The target was a MerR family transcriptional regulator from Rhodobacterales.

Target sequence: MRIGELADSLGVTTDTIRFYEKRGLIAADRRANGYRDFSPATVQLLKMIRLAQQLGFTLREIADLTSALQDAQMSADDVGSLLQAKITELEAKAANILSLRDILQTRLNDVCPLGLHPSA

Starting binder sequence: GFEKEMEKLIKDFNKEMEKLGKEAGGDLEKLNKSQHKVTKEYEKEVKKAGKEAAKKLDEEEVEIIVENVKQELQYRRIFRFFKELFTAIINN

Folding the sequences together gives this model.
Amino acid sequence: MRIGELADSLGVTTDTIRFYEKRGLIAADRRANGYRDFSPATVQLLKMIRLAQQLGFTLREIADLTSALQDAQMSADDVGSLLQAKITELEAKAANILSLRDILQTRLNDVCPLGLHPSA
Amino acid sequence: GFEKEMEKLIKDFNKEMEKLGKEAGGDLEKLNKSQHKVTKEYEKEVKKAGKEAAKKLDEEEVEIIVENVKQELQYRRIFRFFKELFTAIINN
Repeated sequence: MRIGELADSLGVTTDTIRFYEKRGLIAADRRANGYRDFSPATVQLLKMIRLAQQLGFTLREIADLTSALQDAQMSADDVGSLLQAKITELEAKAANILSLRDILQTRLNDVCPLGLHPSA
Repeated sequence: GFEKEMEKLIKDFNKEMEKLGKEAGGDLEKLNKSQHKVTKEYEKEVKKAGKEAAKKLDEEEVEIIVENVKQELQYRRIFRFFKELFTAIINN
């Protein structure tokens, strides 16, 4: 399918498709006549990439993961290392979120009528 | 012809990727290792079929088809891996 049809299938602009292409996430099929066509698998792949972004992966992380999966010379351990790094990041973010929750709860107890502290 | 042979190869590859996803049972490292192995086997078959086809067909046109098929295999491999990754996330 042409870039316009691909963009319409995903509900995005052609500039967004060109951005994904520039980042190396997709490539058009090579044509002898110079036309750029994208396979149906490109639509499916981009839907999964967009889902990954919604789940909190950055485009850089997605590009690194797809590159590791595409490289026939890379080991399975390289994929594991990339996923482990993401898990470590998420664990740190969760800890920070829980810390913030605890700070806010403490402030609420200090000013809330049910738990107000008499001090200033 | 050659193009029809490549379409069948891609269809068979997609079925194999689905099978590997089910067999991995959420073990993404096992999935990645098995996908890597099977993908290399299919790429060898694509290359072999391309060399044979180039004896009868325009070599440049055959090479374009071979490269497009190899790209298709990679996209189907990556799609399956993401699908299993998200299934594991949702179910945990």

All structures and effects on binding described here came from computation, and none was measured in an experiment.

The first variant changed binder glutamate 29 to leucine and glutamate 72 to aspartate, and it ranked higher than the starting design. Glu29, on the binder's second helix, had hydrogen-bonded to the backbone of target Gly80 but lay near the negative charge of target Asp77. Leu29 rested against Gly80 without that repulsion. On the third helix, the shorter Asp72 gave up a hydrogen bond to target Ser39, while binder Tyr75 gained contact with target Ala41. Charge relief was a plausible cause, though neither mutation was tested alone. Both were kept, making this variant the current lead.

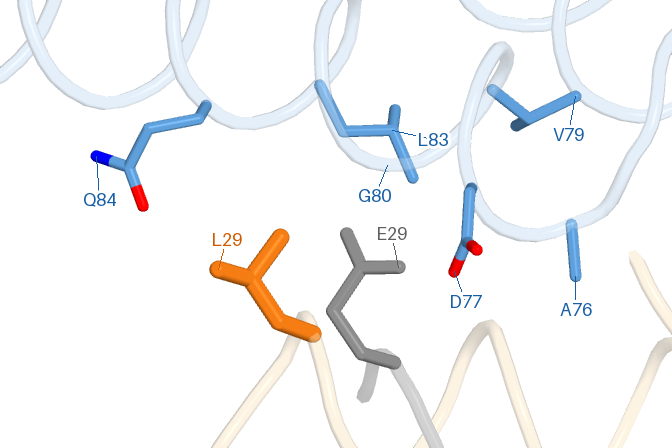
Binder glutamate 29 to leucine near target Asp77 and Gly80, with the old side chain gray, the new one orange and target residues blue. Each close-up shows one of several predicted models, with close polar atoms joined by dashes; a bond that most other predictions lack is treated as absent in the text.

Changing binder phenylalanine 86 to methionine was computed to be strongly unfavorable. The ring, near the end of the third helix, had nestled against target Met48, Ala52 and Phe57, and the variant could not be placed reliably. Since methionine is also hydrophobic, this patch probably depended on a broad, rigid shape too.

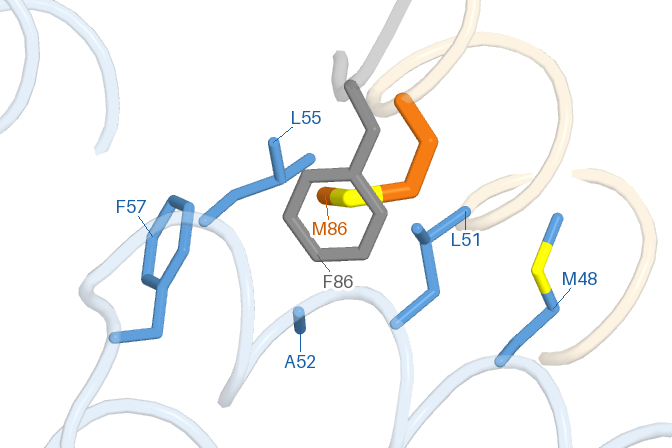
Binder phenylalanine 86 to methionine, with target Met48, Leu51, Ala52, Leu55 and Phe57.

Mutating binder glutamine 71 to lysine gave a better predicted binder. Gln71 had hydrogen-bonded to Asp29 and the backbone of Ala27 in a target loop. Lys71 kept the backbone bond, added another to target Ala28 and formed a salt bridge with Asp29. Pairing opposite charges likely explained the gain, and Lys71 was carried forward.

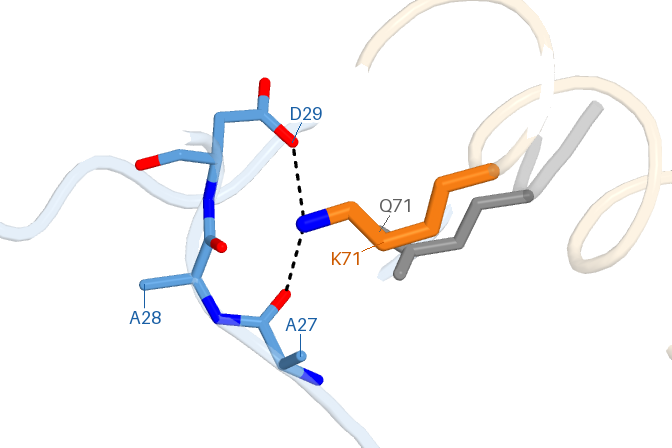
Binder glutamine 71 to lysine beside target Ala27, Ala28 and Asp29.

A variant combining binder leucine 28 to tryptophan with lysine 71 to aspartate ranked far lower than the current lead. No dependable binding mode emerged. Leu28 had only grazed target Leu83, whereas Lys71 had held the salt bridge to target Asp29. Setting one acid against another was the likelier problem, but the bulky tryptophan could not be excluded.

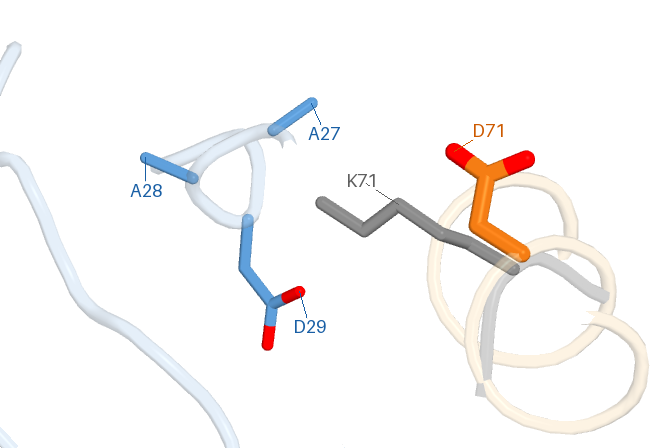
Binder lysine 71 to aspartate, overlaid on the earlier pose, with target Ala27, Ala28 and Asp29.

Binder phenylalanine 79 to tryptophan, phenylalanine 82 to tyrosine and isoleucine 90 to methionine together made a much poorer predicted binder. All three original residues had touched target Met48, with Phe79 also reaching target Gln44, Phe82 reaching Leu65 and Thr66, and Ile90 reaching Leu51. The new arrangement was uncertain. Larger, more polar rings may have fitted this surface badly, although no single mutation could be blamed.

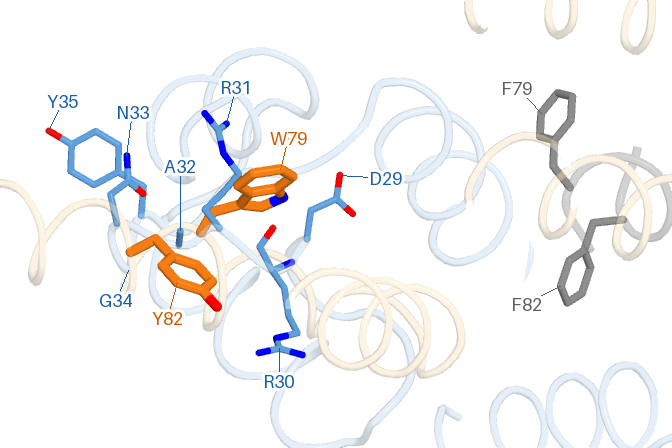
Binder phenylalanine 82 to tyrosine and phenylalanine 79 to tryptophan, overlaid on the earlier pose, with target Asp29 through Tyr35.

With binder isoleucine 78 changed to leucine and phenylalanine 82 to lysine, the design ranked far lower. Ile78 had lain against target Leu45, Thr66 and Gln70, one helical turn from Phe82. The model offered no trustworthy replacement contacts. Burying a lysine between target Met48 and Leu65 would be costly, and leucine's different branching may have added to the loss.

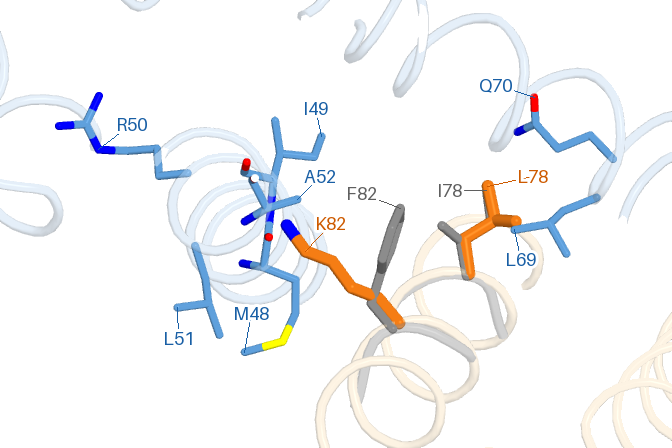
Binder phenylalanine 82 to lysine and isoleucine 78 to leucine, overlaid on the earlier pose, with target Met48 through Ala52, Leu69 and Gln70.

Pairing binder asparagine 68 to aspartate with arginine 77 to lysine was computed to be highly unfavorable. Asn68 had hydrogen-bonded to the backbone of target Arg30, and Arg77 to that of target Leu69. The variant's position was unresolved. Aspartate lacks asparagine's side-chain hydrogen-bond donor and would bring a negative charge beside target Asp29, a possible cause that could not be separated from the lysine's effect.

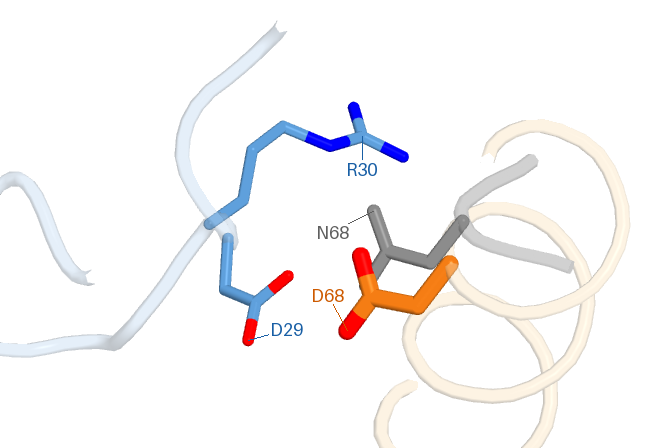
Binder asparagine 68 to aspartate, with target Asp29 and Arg30.

Another variant changed binder arginine 77 to leucine, phenylalanine 79 to valine and phenylalanine 86 to tyrosine, and it ranked far lower. Without a reliable complex, several explanations remained open. Leucine could not supply the side-chain hydrogen bond to target Leu69, valine offered less surface to target Gln44 and Met48, and tyrosine added a hydroxyl where Phe86 had met nonpolar residues.

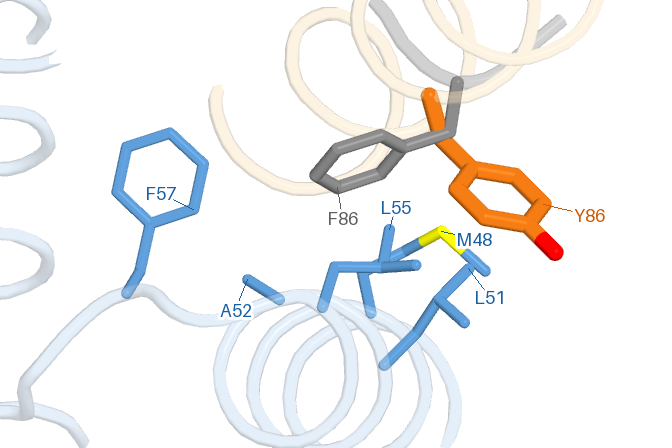
Binder phenylalanine 86 to tyrosine, overlaid on the earlier pose, with target Met48, Leu51, Ala52, Leu55 and Phe57.

On its own, binder phenylalanine 82 to methionine produced a much poorer predicted binder. Phe82 had bridged two target helices, touching Met48 on one and Leu65 and Thr66 on the other. Met82 retained only Met48. Although binder Ile78 gained contact with target Leu69, binder Asn32 lost it, and the salt bridge from binder Glu67 to target Arg30 disappeared. The ring therefore appeared to steady the interface beyond its own pocket.

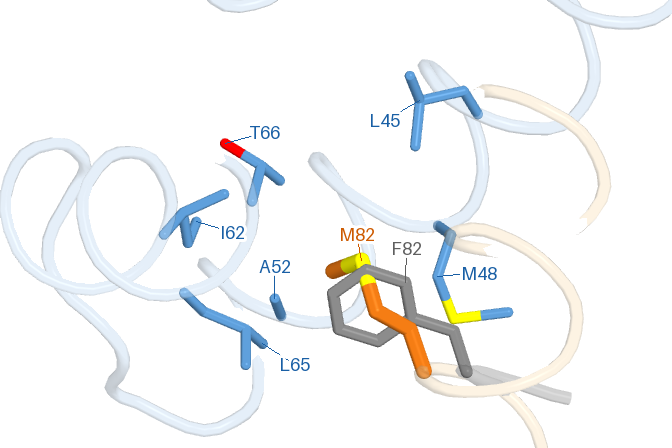
Binder phenylalanine 82 to methionine among target Leu45, Met48, Leu65 and Thr66.

Binder isoleucine 64 to valine, tyrosine 75 to arginine and phenylalanine 79 to leucine left the ranking essentially unchanged. Val64 still met target Arg30, and Leu79 still met target Gln44 and Met48. Arg75 kept the hydrogen bond to the backbone of target Ala27 and traded packing against Ile26 and Leu45 for a salt bridge to Asp29 and hydrogen bonds to Ser39 and Thr42. Binder Lys71 meanwhile lost some of its hold on the target loop. Gains and losses may have cancelled, and the mutations were not adopted.

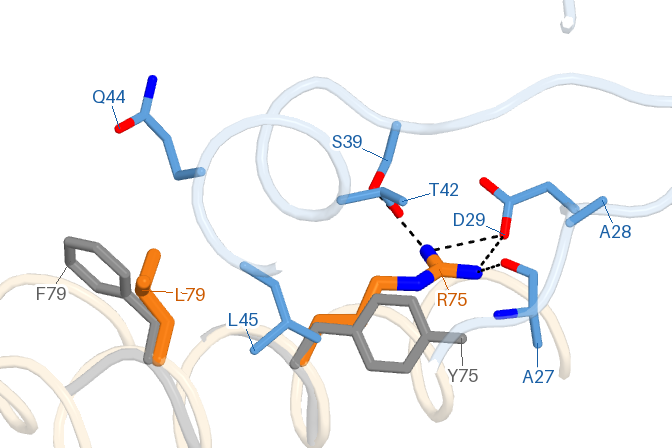
Binder tyrosine 75 to arginine and phenylalanine 79 to leucine, with target Ala27, Asp29, Ser39, Thr42, Gln44 and Leu45.

The combination of binder arginine 76 to methionine and phenylalanine 79 to tyrosine was computed to be favorable. Met76 touched target Ala41 more lightly than arginine had, and Tyr79 preserved the contacts with target Gln44 and Met48. Nearby, binder Lys71 exchanged its backbone hydrogen bonds for one to target Thr42, while binder Asp72 settled against target Ala41 and closer to the like charge of Asp29. These mixed changes did not clearly explain the gain. Both mutations entered the current lead.

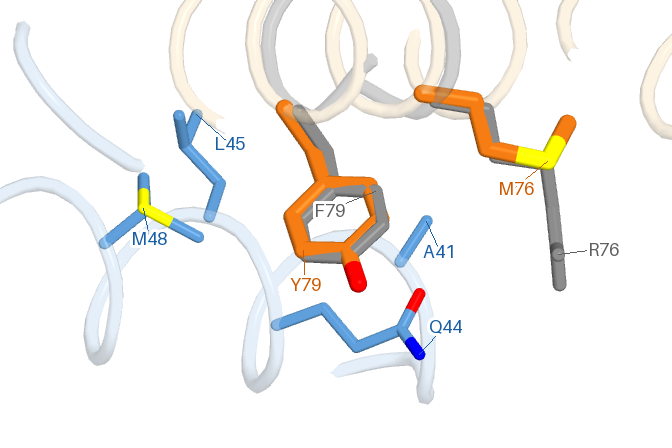
Binder phenylalanine 79 to tyrosine and arginine 76 to methionine, with target Ala41, Gln44, Leu45 and Met48.

Changing binder aspartate 72 to tyrosine ranked far lower. In the current lead, Asp72 hydrogen-bonded to target Ser39 and sat against Ala41. Tyrosine removed the repulsion with target Asp29, yet no convincing complex resulted, suggesting that the site had too little room for a ring.

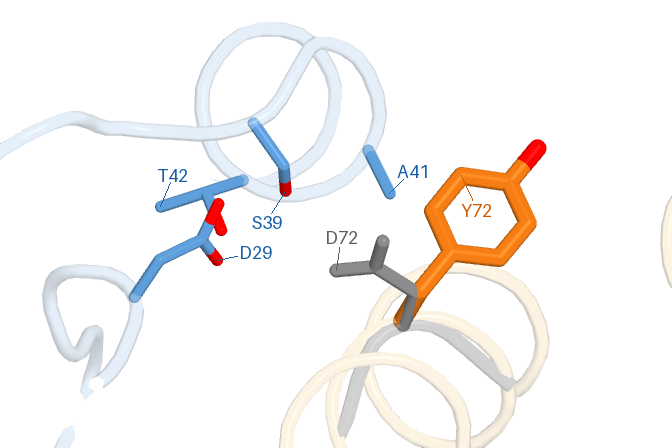
Binder aspartate 72 to tyrosine, overlaid on the earlier pose, with target Asp29, Ser39, Ala41 and Thr42.

Binder isoleucine 78 to glutamate, together with lysine 83 to leucine, gave a far poorer predicted binder. Ile78 had been surrounded by target Leu45, Thr66, Leu69 and Gln70, while Lys83 had merely brushed target Met48. The variant could not be positioned with confidence, but a charge in the largely nonpolar site of Ile78 seemed the more probable cause.

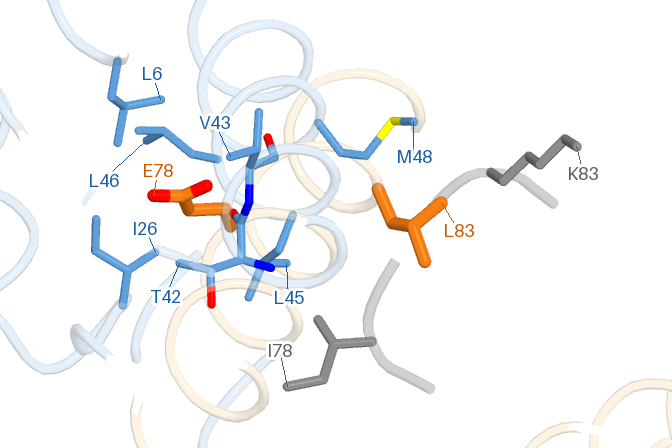
Binder isoleucine 78 to glutamate and lysine 83 to leucine, overlaid on the earlier pose, with target Ile26, Thr42, Leu45 and Met48.

Mutating binder glutamine 74 to lysine, phenylalanine 82 to methionine and leucine 85 to methionine was computed to be very unfavorable. The resulting geometry was unreliable. Gln74 and Leu85 had made only glancing contact with target Gln70 and Phe57, respectively. Met82 had already caused a large drop alone, so it was probably enough to explain this one.

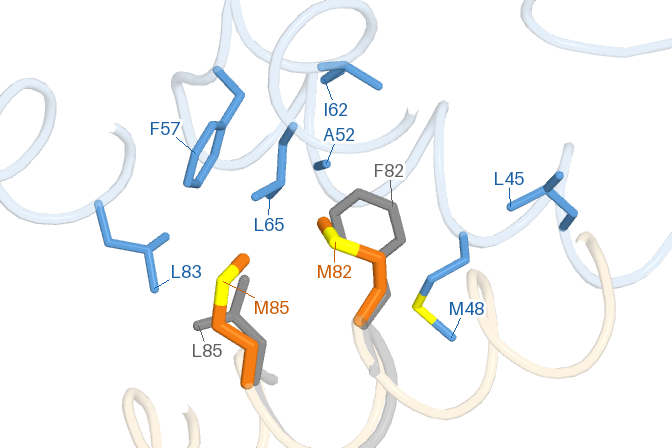
Binder phenylalanine 82 to methionine and leucine 85 to methionine, overlaid on the earlier pose, with target Met48, Phe57, Ile62 and Leu65.

The single mutation of binder phenylalanine 81 to histidine ranked far below the current lead. Phe81 had covered target Leu65, Leu69 and Val79, and with histidine no well-defined complex was found. A smaller, more polar ring was presumably a poor partner for these aliphatic side chains.

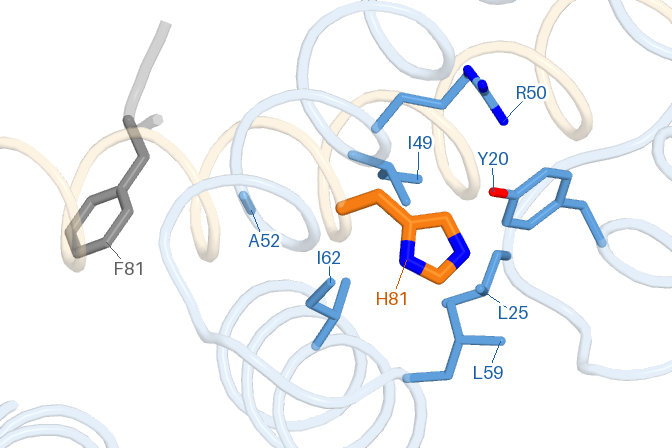
Binder phenylalanine 81 to histidine, overlaid on the earlier pose, with target Tyr20, Leu25, Ile49, Leu59 and Ile62.

Binder isoleucine 78 to tyrosine yielded a much poorer predicted binder. Tyr78 reached the same target residues, Leu45, Thr66, Leu69 and Gln70, and even added a hydrogen bond to Gln70. However, the binder shifted, separating its Phe81 from target Val79 and its Phe86 from target Leu51. The larger side chain apparently fitted at its neighbors' expense.

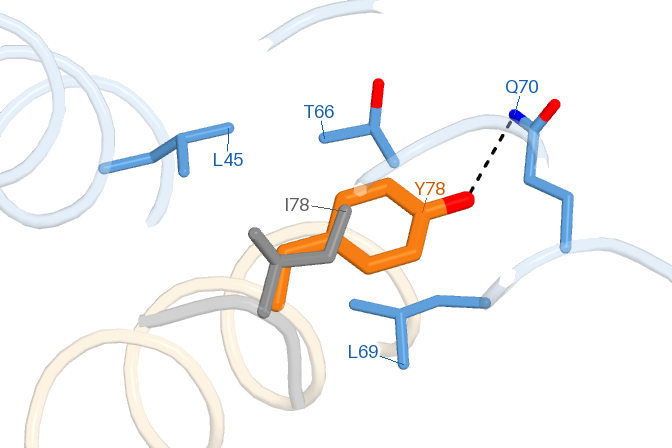
Binder isoleucine 78 to tyrosine among target Leu45, Thr66, Leu69 and Gln70.

Changing binder asparagine 68 to glutamate was computed to be unfavorable. Glu68 lost the hydrogen bond to the backbone of target Arg30 and placed its charge near target Asp29. Binder Lys71 switched its hydrogen bond from target Thr42 back to Ala27, binder Glu67 lost its salt bridge, and binder Phe81 parted from target Val79. Together with the earlier aspartate variant, this suggested that an acid did not suit position 68.

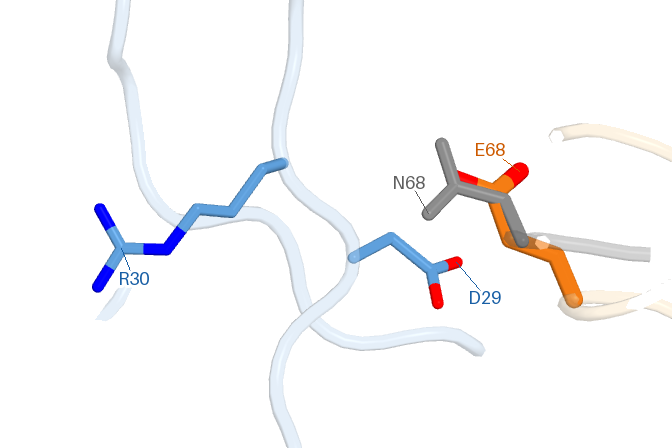
Binder asparagine 68 to glutamate beside target Asp29 and Arg30.

A variant carrying binder isoleucine 65 to lysine, glutamine 74 to lysine and arginine 77 to glutamine ranked higher. Position 65 had no persistent target contact before or after, position 74 still only skimmed target Gln70, and Gln77 maintained the hydrogen bond to the backbone of target Leu69. The contacts thus left the improvement unexplained. All three mutations joined the current lead.

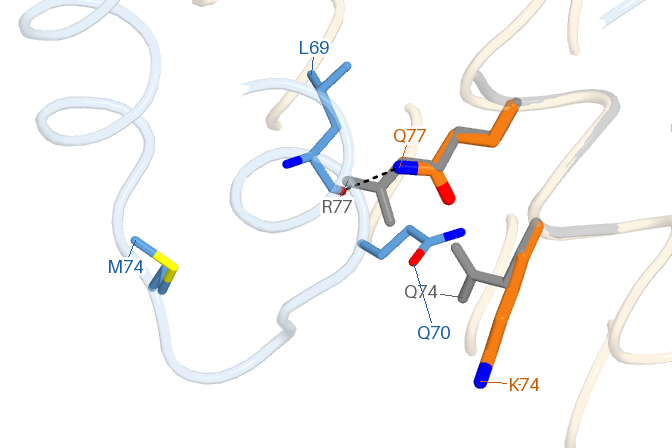
Binder arginine 77 to glutamine and glutamine 74 to lysine, with target Leu69, Gln70 and Met74.

Binder leucine 29 to glutamine, tyrosine 79 to phenylalanine and leucine 85 to aspartate together ranked far lower. Leu29 had touched target Ala76 and Val79, but Gln29 kept only Ala76. Phe79 held the same partners as tyrosine, and Asp85 lost the faint contact with target Phe57. Binder Asn32, Glu67 and Phe82 also disengaged from target Leu69, Arg30 and Thr66, respectively. Since Phe79 had served in earlier leads, added polarity beside nonpolar target residues was the more plausible cause, though it was not isolated.

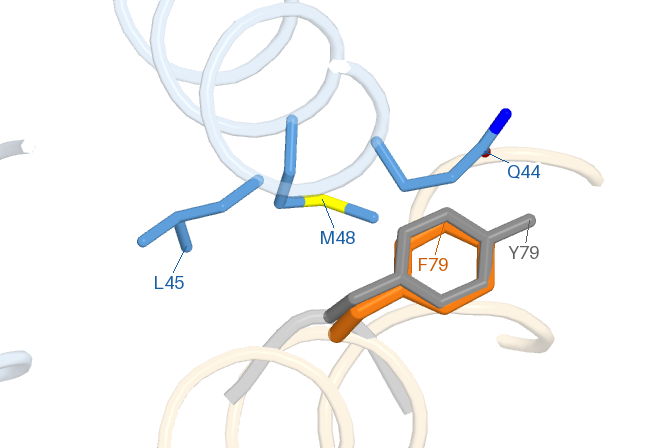
Binder tyrosine 79 to phenylalanine, with target Gln44, Leu45 and Met48.

The best design overall carried Leu29, Lys65, Lys71, Asp72, Lys74, Met76, Gln77 and Tyr79. It ranked far higher than the starting design, and its interface was predicted with confidence.

Final binder sequence: GFEKEMEKLIKDFNKEMEKLGKEAGGDLLKLNKSQHKVTKEYEKEVKKAGKEAAKKLDEEEVEIKVENVKKDLKYMQIYRFFKELFTAIINN

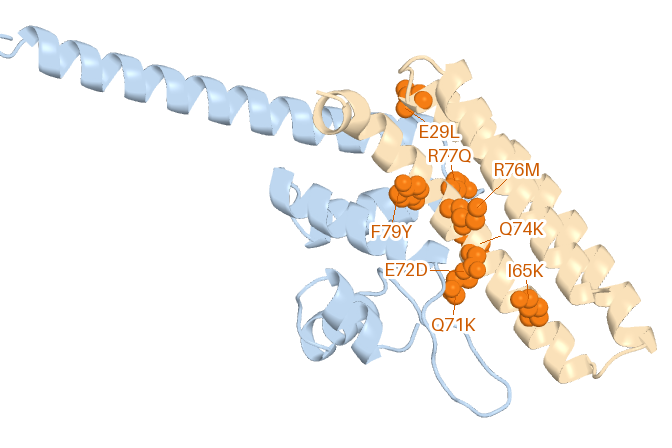
The whole final complex, with the target pale blue, the binder pale orange and side chains that differ from the start as orange spheres.

The predictions favored a closely fitted hydrophobic face on the binder's third helix. Ile78 met target Leu45 and Thr66, Phe81 covered target Leu69 and Val79, Phe82 spanned target Met48 and Leu65, and Phe86 filled the patch around target Leu51, Ala52, Leu55 and Phe57. Every variant that altered one of these four ranked far lower, including single changes to methionine at 82 or 86, histidine at 81 and tyrosine at 78. Binder position 79 appeared more tolerant, with phenylalanine, leucine and tyrosine all reaching target Gln44 and Met48.

Around that core, the predictions favored binder residues that complemented the target loop containing Asp29: lysine at 71, the only gain traced to a single mutation, and neutral asparagine at 68. The best design also kept Glu67 paired with target Arg30, and side chains at 75 and 77 that hydrogen-bonded to the target backbone. Leucine at binder position 29 and a short side chain at 72 were supported as a pair. The predictions argued against acids at 68 or 71, a bulky ring at 72, and charges in or beside the hydrophobic face, though much of the evidence on charge came from combined mutations.